Antibody mutations against a bacterial biotin carboxyl carrier protein

The target is the biotin carboxyl carrier protein of bacterial acetyl-CoA carboxylase.

Target sequence: GHTVKSPMVGTFYRASNPGAKPFVEIGDTIKEGETICIVEAMKILNEIEADKSGTVTKILVDNGQAVEYGQPLYVIE

Starting antibody Fv, with each chain numbered sequentially: VH: EVQLQESGPSLVKPSQTLSLTCSVTGDSSGYNLMNWIRKFPGNKLEYMGYINGLGKIYYNPSLKSRISITRDTSKNQYYLQLNSVTTEDTATYYCARTNVDGGIEYWGQGTTLTVSS VL: DVLMTQTPLSLPVSLGDQASISCRSSQSLLDSDGDNYLEWYLQKPGQSPKLLIYKASNRASGVPDRFSGSGSGTDFTLKISRVEAEDLGVYYCFQYNEKSFTFGAGTKLELK

Here is the predicted structure of the unmutated complex.
């Protein structure tokens, strides 16, 4: 499957609002350009968009986890 | 530790605009949800709205024609305006921050506003 | 619009009693992610509200284990196993189901 990767170093969050329903769950069908998570760098929040359409089969990072440039976040098929 | 404090006038005349400021200290993340909530005489709570770390805003539909929520990230301040107030807007107003895991865990001490001529 | 009905509105107790407060929503608060988006708050006299329970059953940090939340869907309960003087005040349930954010009317826990 296709791996959606972080475009930057930062902290990964799964939802627009703390404690709210995540943007995506395993089993969801998403479209290219759809916001799928947030990465915070230096207190600036960055919405991360899906780079391809597909169904999310894995979520590889926990909410609040630090991520690196190029780190896999999601697997879609 | 995150601390929040509301400030503003304690008395506003009917038909005027209520303006409140929430000052925040001790936060280390831009990933937040700042809520405005008021408590009426008689202990009823009303959720008024939020602004999140992306700058996205929610307004309670009952207030949507009169309410404005904004922020100044450089001052770490959040603002509430409520236009065209009546005596029904007399309440204690809170700003409150949602924890990363959910739940409105950090509350200001509240500021009581009376609308009276 | 989601209506939240709390019962009772006033709950007189003796210290040491078990107390039970009900919250019913007009729509299911159970999301497809398996979580119930319901919270419980306590406001003691002269203080700001304090979070007790989030997502129906999880105690917030520092909340004693005599507080427990249960329920799913439309019916939720907060129980206090042994009421202490510091537990007196007004209890609120709160929902945030998608596009709506609503407090219940409150339950005043007070001494007989």
């Amino acid at each position: 499957g296709h791996t959606v990767k972080s475009p930057m170093v930062g902290t990964f969050y799964r939802a627009s609002n703390p404690g709210a329903k995540p943007f995506v769950e395993i089993g969801d069908t998403i479209k290219e350009g759809e916001t799928i998570c947030i990465v915070e760098a230096m207190k600036i929040l960055n919405e991360i968009e899906a780079d391809k359409s597909g169904t999310v089969t894995k979520i590889l990072v926990d909410n609040g986890q630090a991520v690196e440039y190029g780190q896999p976040l999601y697997v879609i098929e | 530790e995150v601390q929040l404090q509301e400030s503003g006038p304690s008395l506003v005349k009917p038909s005027q605009t209520l303006s409140l400021t929430c000052s925040v200290t001790g936060d280390s993340s831009g990933y937040n949800l700042m809520n405005w909530i008021r408590k009426f005489p008689g202990n009823k709570l009303e959720y008024m709205g939020y602004i999140n770390g992306l700058g996205k805003i929610y307004y309670n539909p009952s207030l949507k024609s009169r309410i404005s929520i904004t922020r100044d990230t450089s001052k770490n301040q959040y603002y509430l305006q409520l236009n065209s107030v009546t005596t029904e807007d007399t309440a204690t107003y809170y700003c409150a921050r949602t924890n990363v895991d959910g739940g409105i865990e950090y509350w200001g001490q509240g500021t009581t506003l009376t609308v009276s001529s | 619009d989601v209506l939240m009905t709390q019962t009772p509105l006033s709950l007189p107790v003796s210290l040491g009693d078990q107390a039970s407060i009900s919250c019913r929503s007009s729509q299911s608060l159970l999301d497809s992610d398996g979580d119930n988006y319901l919270e419980w708050y306590l406001q003691k006299p002269g203080q700001s509200p304090k979070l007790l329970i989030y997502k129906a059953s999880n105690r917030a940090s520092g909340v004693p284990d005599r507080f427990s939340g249960s329920g799913s869907g439309t019916d939720f309960t907060l129980k206090i196993s042994r009421v202490e003087a510091e537990d007196l005040g007004v209890y609120y349930c709160f929902q945030y189901n998608e596009k709506s954010f609503t407090f219940g009317a409150g339950t005043k826990l007070e001494l007989k």

All structures and binding outcomes here are computed, and none has been checked by experiment.

1. Q: Heavy Asn32 in CDR-H1 grazes target Pro18, and heavy Asp101 in CDR-H3 grazes target Gly19. True or false: heavy Asn32Ile + Asp101His strengthens predicted binding.

A: False; predicted binding gets much weaker, so the starting design remains the reference. Neither new residue holds a steady contact. Heavy Asp27 and Asn52 lose hydrogen bonds to target Lys43 and Ser16, and heavy Leu54 leaves target Ile38. These scattered losses suggest disturbed loops, though neither mutation can be singled out.

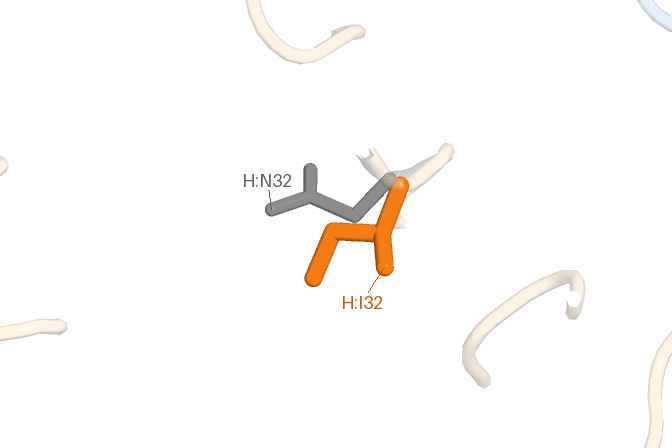
Heavy Asn32Ile is shown with the old side chain gray and the new one orange; target residues, blue in these close-ups, are too distant to appear. In every panel, a dashed line is a polar contact in that particular model; some don't hold up in repeat predictions, and the text doesn't count them.

2. Q: Heavy Leu33 in CDR-H1 rests against target Asn17 and Pro18. Predict the outcome of heavy Leu33Thr on complex formation.

A: Complex formation is predicted to be strongly disfavoured, and no reliable binding pose emerges. Threonine is shorter and branches next to the backbone, so it may fit poorly in the space leucine fills beside this target loop.

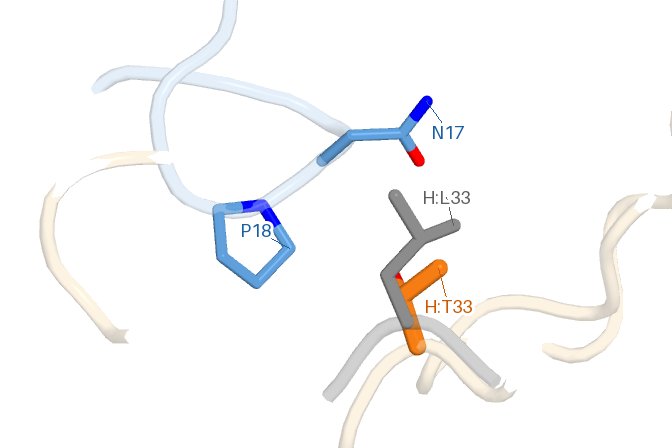
Heavy Leu33Thr is overlaid on the reference pose beside target Asn17 and Pro18.

3. Q: Heavy Tyr31 in CDR-H1 packs against target Tyr13, Ala15, Pro18 and Leu45 and hydrogen-bonds to the backbone of Ala15 and Asn17. Light Ser32 in CDR-L1 hydrogen-bonds to target Lys21. Is heavy Tyr31Ala + light Ser32Leu a predicted gain of affinity?

A: No, it sharply reduces predicted affinity, and the antibody cannot be placed with confidence. Alanine lacks the ring and hydroxyl, while leucine has no side-chain hydrogen bonding. The tyrosine is probably the greater loss, but this pair cannot prove it.

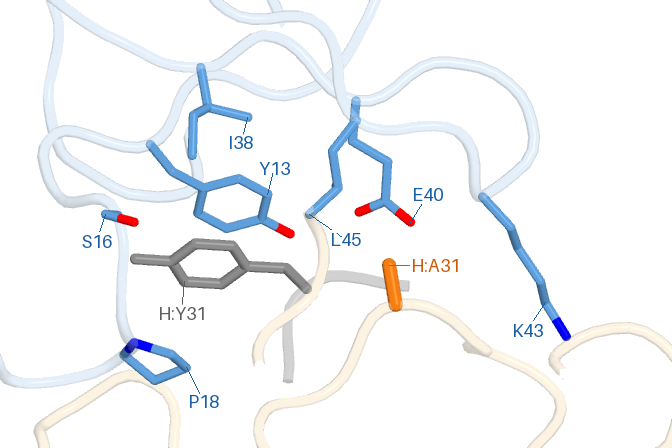
Heavy Tyr31Ala is overlaid on the reference pose among target residues including Tyr13, Pro18 and Leu45.

4. Q: Heavy Tyr50 in CDR-H2 lies against target Asn17 and hydrogen-bonds to it. Does heavy Tyr50Gly make this a better predicted binder?

A: Yes, it does in the model, and this design becomes the reference. Gly50 has no steady contact, but heavy Tyr31 and Asn52 now pack against target Asn17, and heavy Leu54 against target Ser16. Heavy Leu33 loses target Pro18, heavy Val100 loosens from target Tyr13, and the Asn52 hydrogen bond to Ser16 goes. Removing the bulky ring may let its neighbours settle around Asn17.

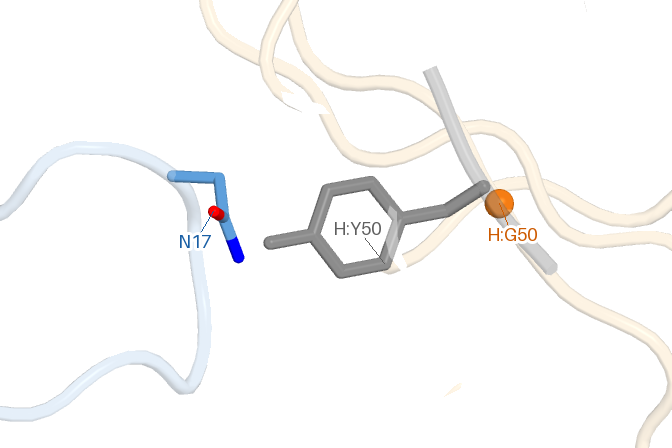
Heavy Tyr50Gly is shown with target Asn17.

5. Q: The backbone of heavy Gly30 in CDR-H1 hydrogen-bonds to target Glu40. Does heavy Gly30Pro sacrifice predicted binding strength?

A: No, predicted strength is roughly preserved, and the reference keeps glycine. Proline has no backbone NH to donate, but it packs against target Glu40, Lys43 and Leu45, while light Tyr37 gains packing on target Ala20 and Lys21. Heavy Asp27 and Ser29 lose their hydrogen bonds to Lys43 and Glu40. The added packing seems to offset the lost polar contacts.

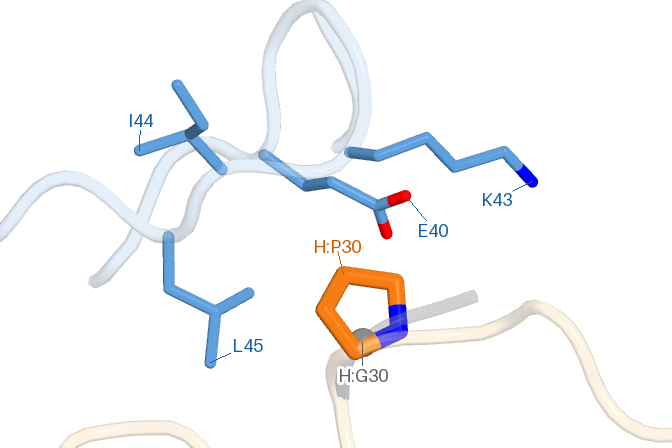
Heavy Gly30Pro is shown with target Glu40, Lys43, Ile44 and Leu45.

6. Q: Heavy Ser29 in CDR-H1 hydrogen-bonds to target Glu40, and heavy Asn99 in CDR-H3 brushes target Pro18. True or false: heavy Ser29Val + Asn99Trp strengthens predicted binding.

A: False; predicted binding gets weaker, and the pair is dropped. Valine only skims Glu40, and tryptophan, for all its size, only skims Pro18. The backbone hydrogen bond to target Lys43 passes from heavy Asp27 to Ser28. Losing the serine hydroxyl is a plausible cost, though the tryptophan may contribute.

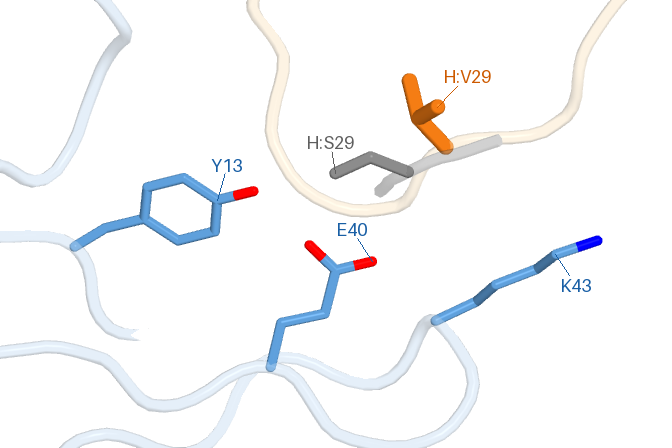
Heavy Ser29Val is shown with target Tyr13, Glu40 and Lys43.

7. Q: Heavy Asn32 makes only light contact with target Asn17 and Pro18. Predict the outcome of heavy Asn32Thr on complex formation.

A: Complex formation is predicted to be strongly disfavoured. The pose shifts, and threonine finds no lasting contact. Heavy Asp27, heavy Asn52 and light Tyr96 lose contacts with target Lys43, Asn17 and Gly19, respectively. Asparagine may help shape CDR-H1 in a way that beta-branched threonine and isoleucine cannot.

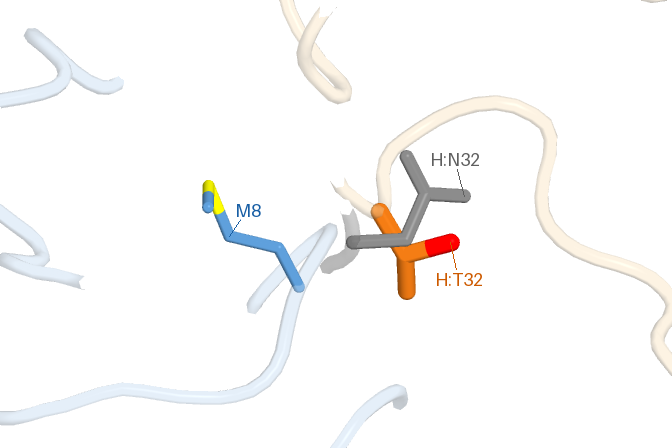
Heavy Asn32Thr is shown near target Met8, with the earlier binder overlaid on the new pose.

8. Q: Heavy Ser29 hydrogen-bonds to target Glu40, while heavy Val100 in CDR-H3 grazes target Tyr13, Pro18 and Asn63. Is heavy Ser29Lys + Val100His a predicted gain of affinity?

A: No, it greatly reduces predicted affinity. Lysine forms no salt bridge with Glu40, merely brushing it and Tyr13, and histidine keeps only a faint contact with Pro18. A short hydrogen-bond donor may suit position 29 better than a long charged one, but the two mutations' effects cannot be separated.

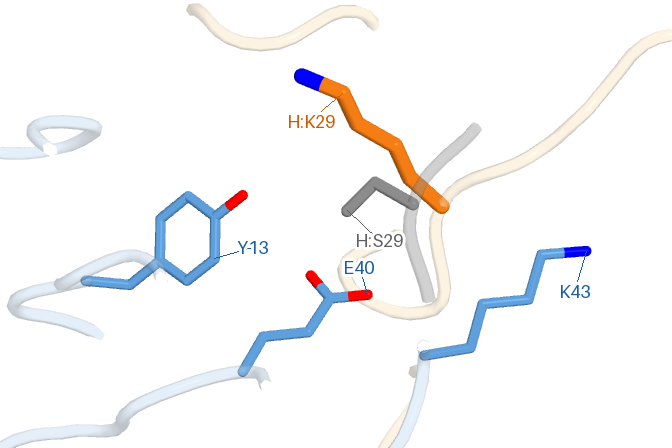
Heavy Ser29Lys is shown with target Tyr13, Glu40 and Lys43.

9. Q: Heavy Ser28 in CDR-H1 lightly touches target Lys43, and heavy Tyr31 sits among target Tyr13, Ala15, Asn17, Pro18 and Leu45. Does heavy Ser28Lys + Tyr31Gly make this a better predicted binder?

A: No, the model gives a far worse one, in a different pose. Lys28 has no stable partner, and Gly31 makes a backbone-to-backbone hydrogen bond with target Val9. Losing the tyrosine probably unmoors the loop, although placing lysine near target Lys43 could also hurt.

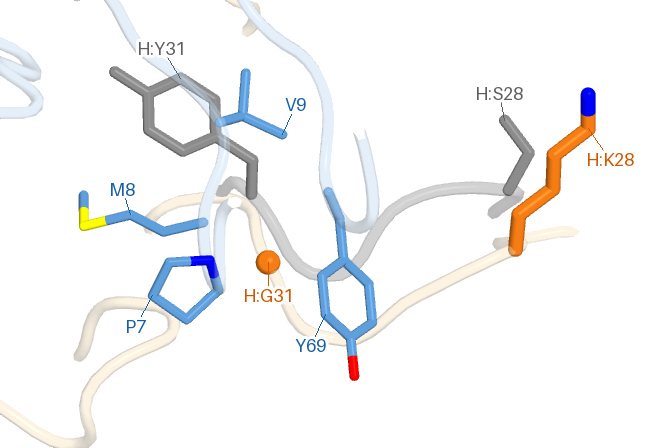
Heavy Ser28Lys + Tyr31Gly is shown with target Pro7, Met8, Val9 and Tyr69, with the earlier binder overlaid on the new pose.

10. Q: Heavy Gly53 in CDR-H2 just reaches target Leu45. Does heavy Gly53Lys sacrifice predicted binding strength?

A: Yes, much of the predicted strength is sacrificed, and no convincing pose remains. There may be no room for a long charged side chain by this hydrophobic spot, or the loop may need glycine's backbone freedom.

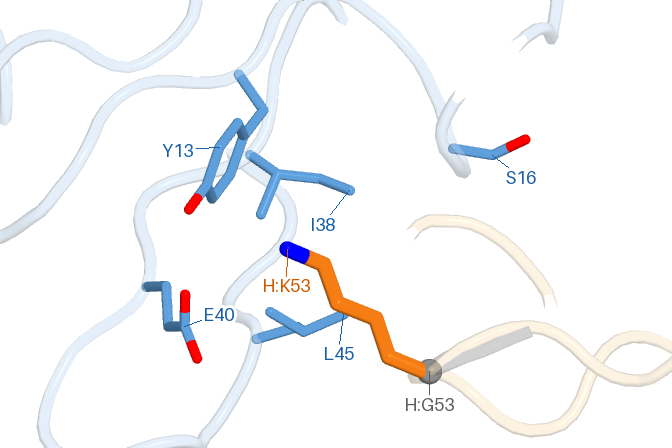
Heavy Gly53Lys is overlaid on the reference pose near target residues including Ile38, Glu40 and Leu45.

11. Q: Heavy Leu54 in CDR-H2 nestles against target Ser16, Ile38, Leu45 and Glu47. True or false: heavy Leu54Gly strengthens predicted binding.

A: False; predicted binding gets far weaker, with no dependable pose. Leucine covers the nonpolar patch formed by Ile38 and Leu45 on the target's strands, and glycine presumably leaves that patch bare.

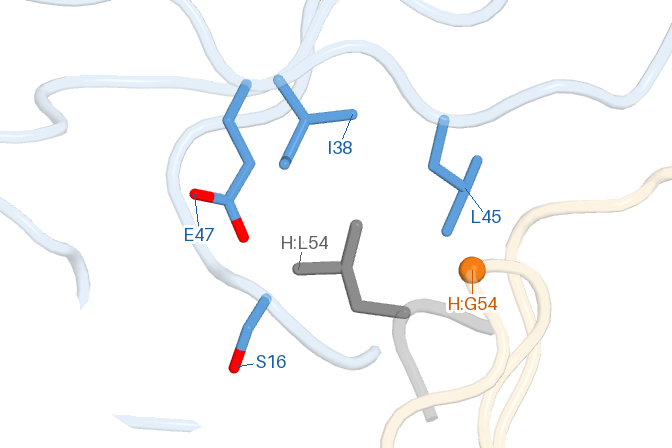
Heavy Leu54Gly is shown with target Ser16, Ile38, Leu45 and Glu47.

12. Q: Heavy Tyr31 combines broad packing with hydrogen bonds to the backbone of target Ala15 and Asn17. Predict the outcome of heavy Tyr31Thr on complex formation.

A: Complex formation is predicted to be heavily disfavoured, and the model settles on no trustworthy pose. This time the tyrosine changes alone, confirming its importance in the predictions. Threonine retains a hydroxyl but probably lacks the reach and surface to use it here.

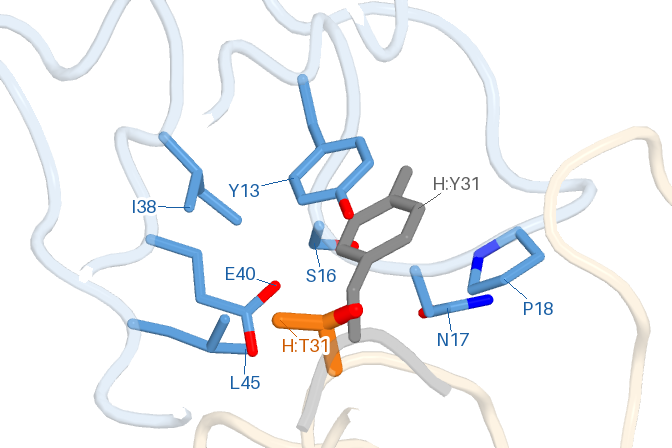
Heavy Tyr31Thr is overlaid on the reference pose among target residues including Tyr13, Asn17, Pro18 and Leu45.

13. Q: Heavy Leu33 now packs against target Asn17, and heavy Val100 skims target Tyr13, Pro18 and Asn63. Is heavy Leu33Thr + Val100Asp a predicted gain of affinity?

A: No, predicted affinity falls steeply. Threonine only grazes Asn17, and aspartate only Pro18. Heavy Asp27 gains a salt bridge to target Lys43, but heavy Tyr31, Tyr58 and Thr98 lose contacts with target Leu45, Asn17 and Pro18, respectively. Leu33Thr was damaging alone in round 2, so it may account for much of this.

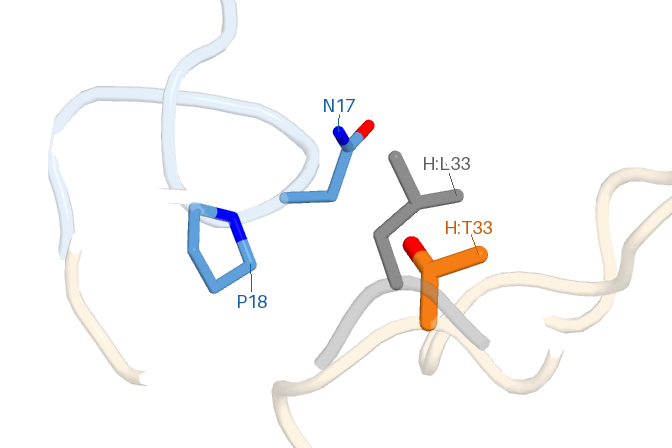
Heavy Leu33Thr is shown with target Asn17 and Pro18.

14. Q: Heavy Asp101 in CDR-H3 has no steady target contact in the reference. Does heavy Asp101Asn make this a better predicted binder?

A: No, a much worse one is predicted, with no reliable pose. Target contacts do not explain this. Asparagine and the histidine of round 1 both remove the negative charge, which may help organise the antibody's own loops.

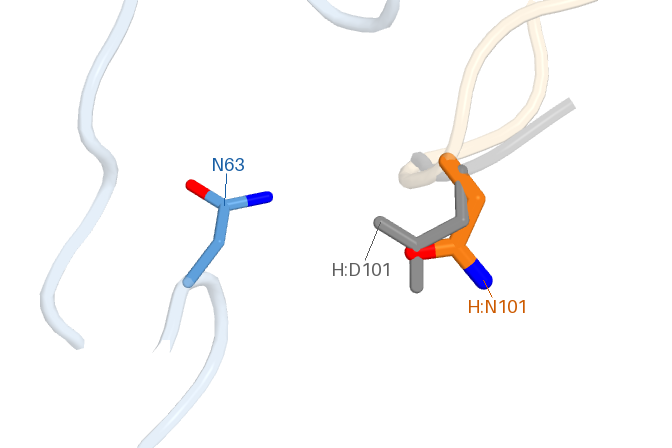
Heavy Asp101Asn is shown with target Asn63.

15. Q: Heavy Tyr31 links the target's Ala15–Pro18 loop with Tyr13 and Leu45 on its strands. Does heavy Tyr31Asn sacrifice predicted binding strength?

A: Yes, predicted strength drops greatly, and the pose becomes uncertain. Asparagine can hydrogen-bond but, like alanine, glycine and threonine, is much smaller than tyrosine. The site appears to need the large ring.

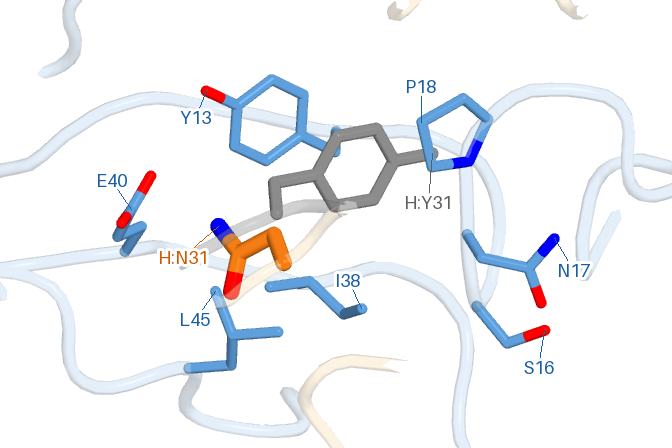
Heavy Tyr31Asn is overlaid on the reference pose among target residues including Tyr13, Asn17, Pro18 and Leu45.

16. Q: Heavy Leu33 rests on target Asn17. True or false: heavy Leu33Val strengthens predicted binding.

A: False; predicted binding gets much weaker. Valine packs against both Asn17 and Pro18, and heavy Ser29 and Val100 gain contacts with target Tyr13. However, heavy Leu54, heavy Tyr58 and light Tyr96 lose contacts with target Ser16, Asn17 and Gly19, respectively. Since nonpolar valine fares badly just as threonine does, leucine's length and shape probably matter, perhaps by positioning its neighbours.

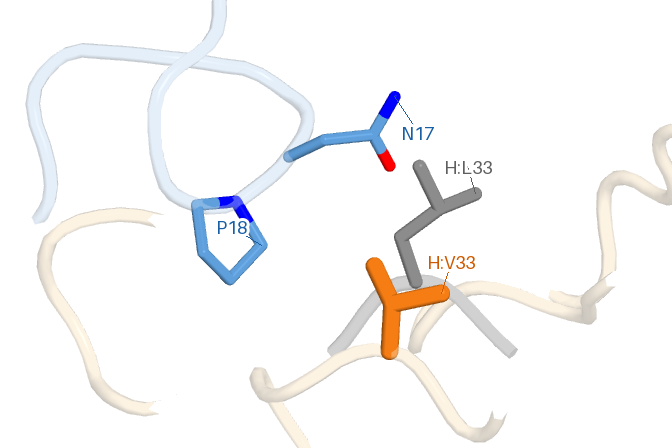
Heavy Leu33Val is shown with target Asn17 and Pro18.

17. Q: Heavy Ser28 brushes target Lys43, and light Ser32 now only brushes target Lys21. Predict the outcome of heavy Ser28Ile + light Ser32Lys on complex formation.

A: Complex formation is predicted to be favoured, and both mutations enter the reference. Ile28 still only grazes Lys43, while light Lys32 packs against target Glu25 and forms a salt bridge with target Asp28. Light Tyr37 gains packing on target Ala20 and Lys21, and heavy Asn52 regains its hydrogen bond to target Ser16, though some packing on Ser16, Asn17 and Gly19 is lost. A positive charge by this acidic patch is the likeliest benefit, but neither mutation is tested alone.

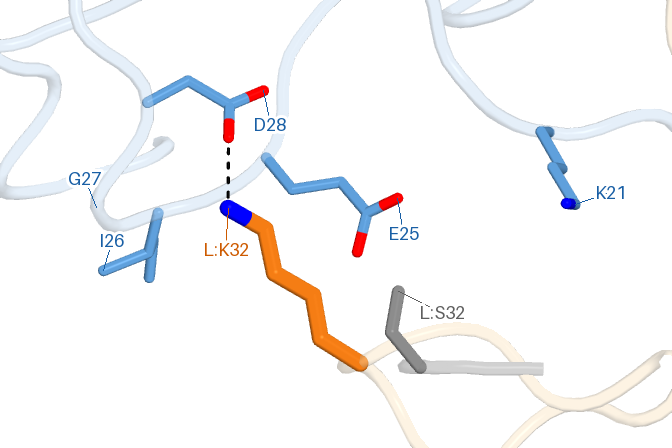
Light Ser32Lys is shown with target Lys21, Glu25, Ile26, Gly27 and Asp28.

The best design carries heavy Ser28Ile + Tyr50Gly + light Ser32Lys. It is predicted to bind far better than the starting design, with a confidently modelled interface.

Final sequence: VH: EVQLQESGPSLVKPSQTLSLTCSVTGDISGYNLMNWIRKFPGNKLEYMGGINGLGKIYYNPSLKSRISITRDTSKNQYYLQLNSVTTEDTATYYCARTNVDGGIEYWGQGTTLTVSS VL: DVLMTQTPLSLPVSLGDQASISCRSSQSLLDKDGDNYLEWYLQKPGQSPKLLIYKASNRASGVPDRFSGSGSGTDFTLKISRVEAEDLGVYYCFQYNEKSFTFGAGTKLELK

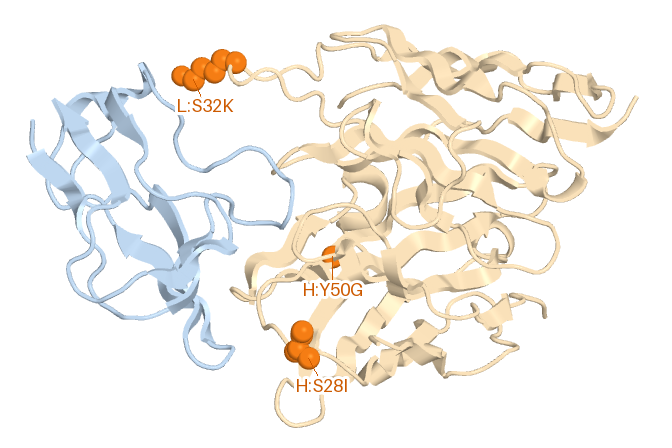
The final complex shows the target in pale blue and the binder in pale orange, with side chains that differ from the start as orange spheres.

Against this target, the predictions favour tyrosine at heavy 31, packed among target Tyr13, Pro18 and Leu45 and hydrogen-bonded to the Ala15 and Asn17 backbone, and leucine at heavy 54 over target Ile38 and Leu45. Around the target's Ser16–Pro18 loop, heavy Asn52 and Tyr58 supply hydrogen bonds and heavy Thr98 supplies packing, with glycine preferred to tyrosine at heavy 50. Heavy Ser29 and the backbone at heavy 27 and 30 hydrogen-bond to target Glu40 and Lys43, although proline is tolerated at 30. On the light chain, Tyr37 covers target Ala20 and Lys21, and lysine at 32 appears to suit target Glu25 and Asp28.

The predictions disfavour shrinking heavy Tyr31 or Leu54, putting short beta-branched residues at heavy 32 or 33, placing lysine at heavy 53, and neutralising heavy Asp101. Several of these positions have little direct contact with the target, so a residue that looks idle is not necessarily free to change.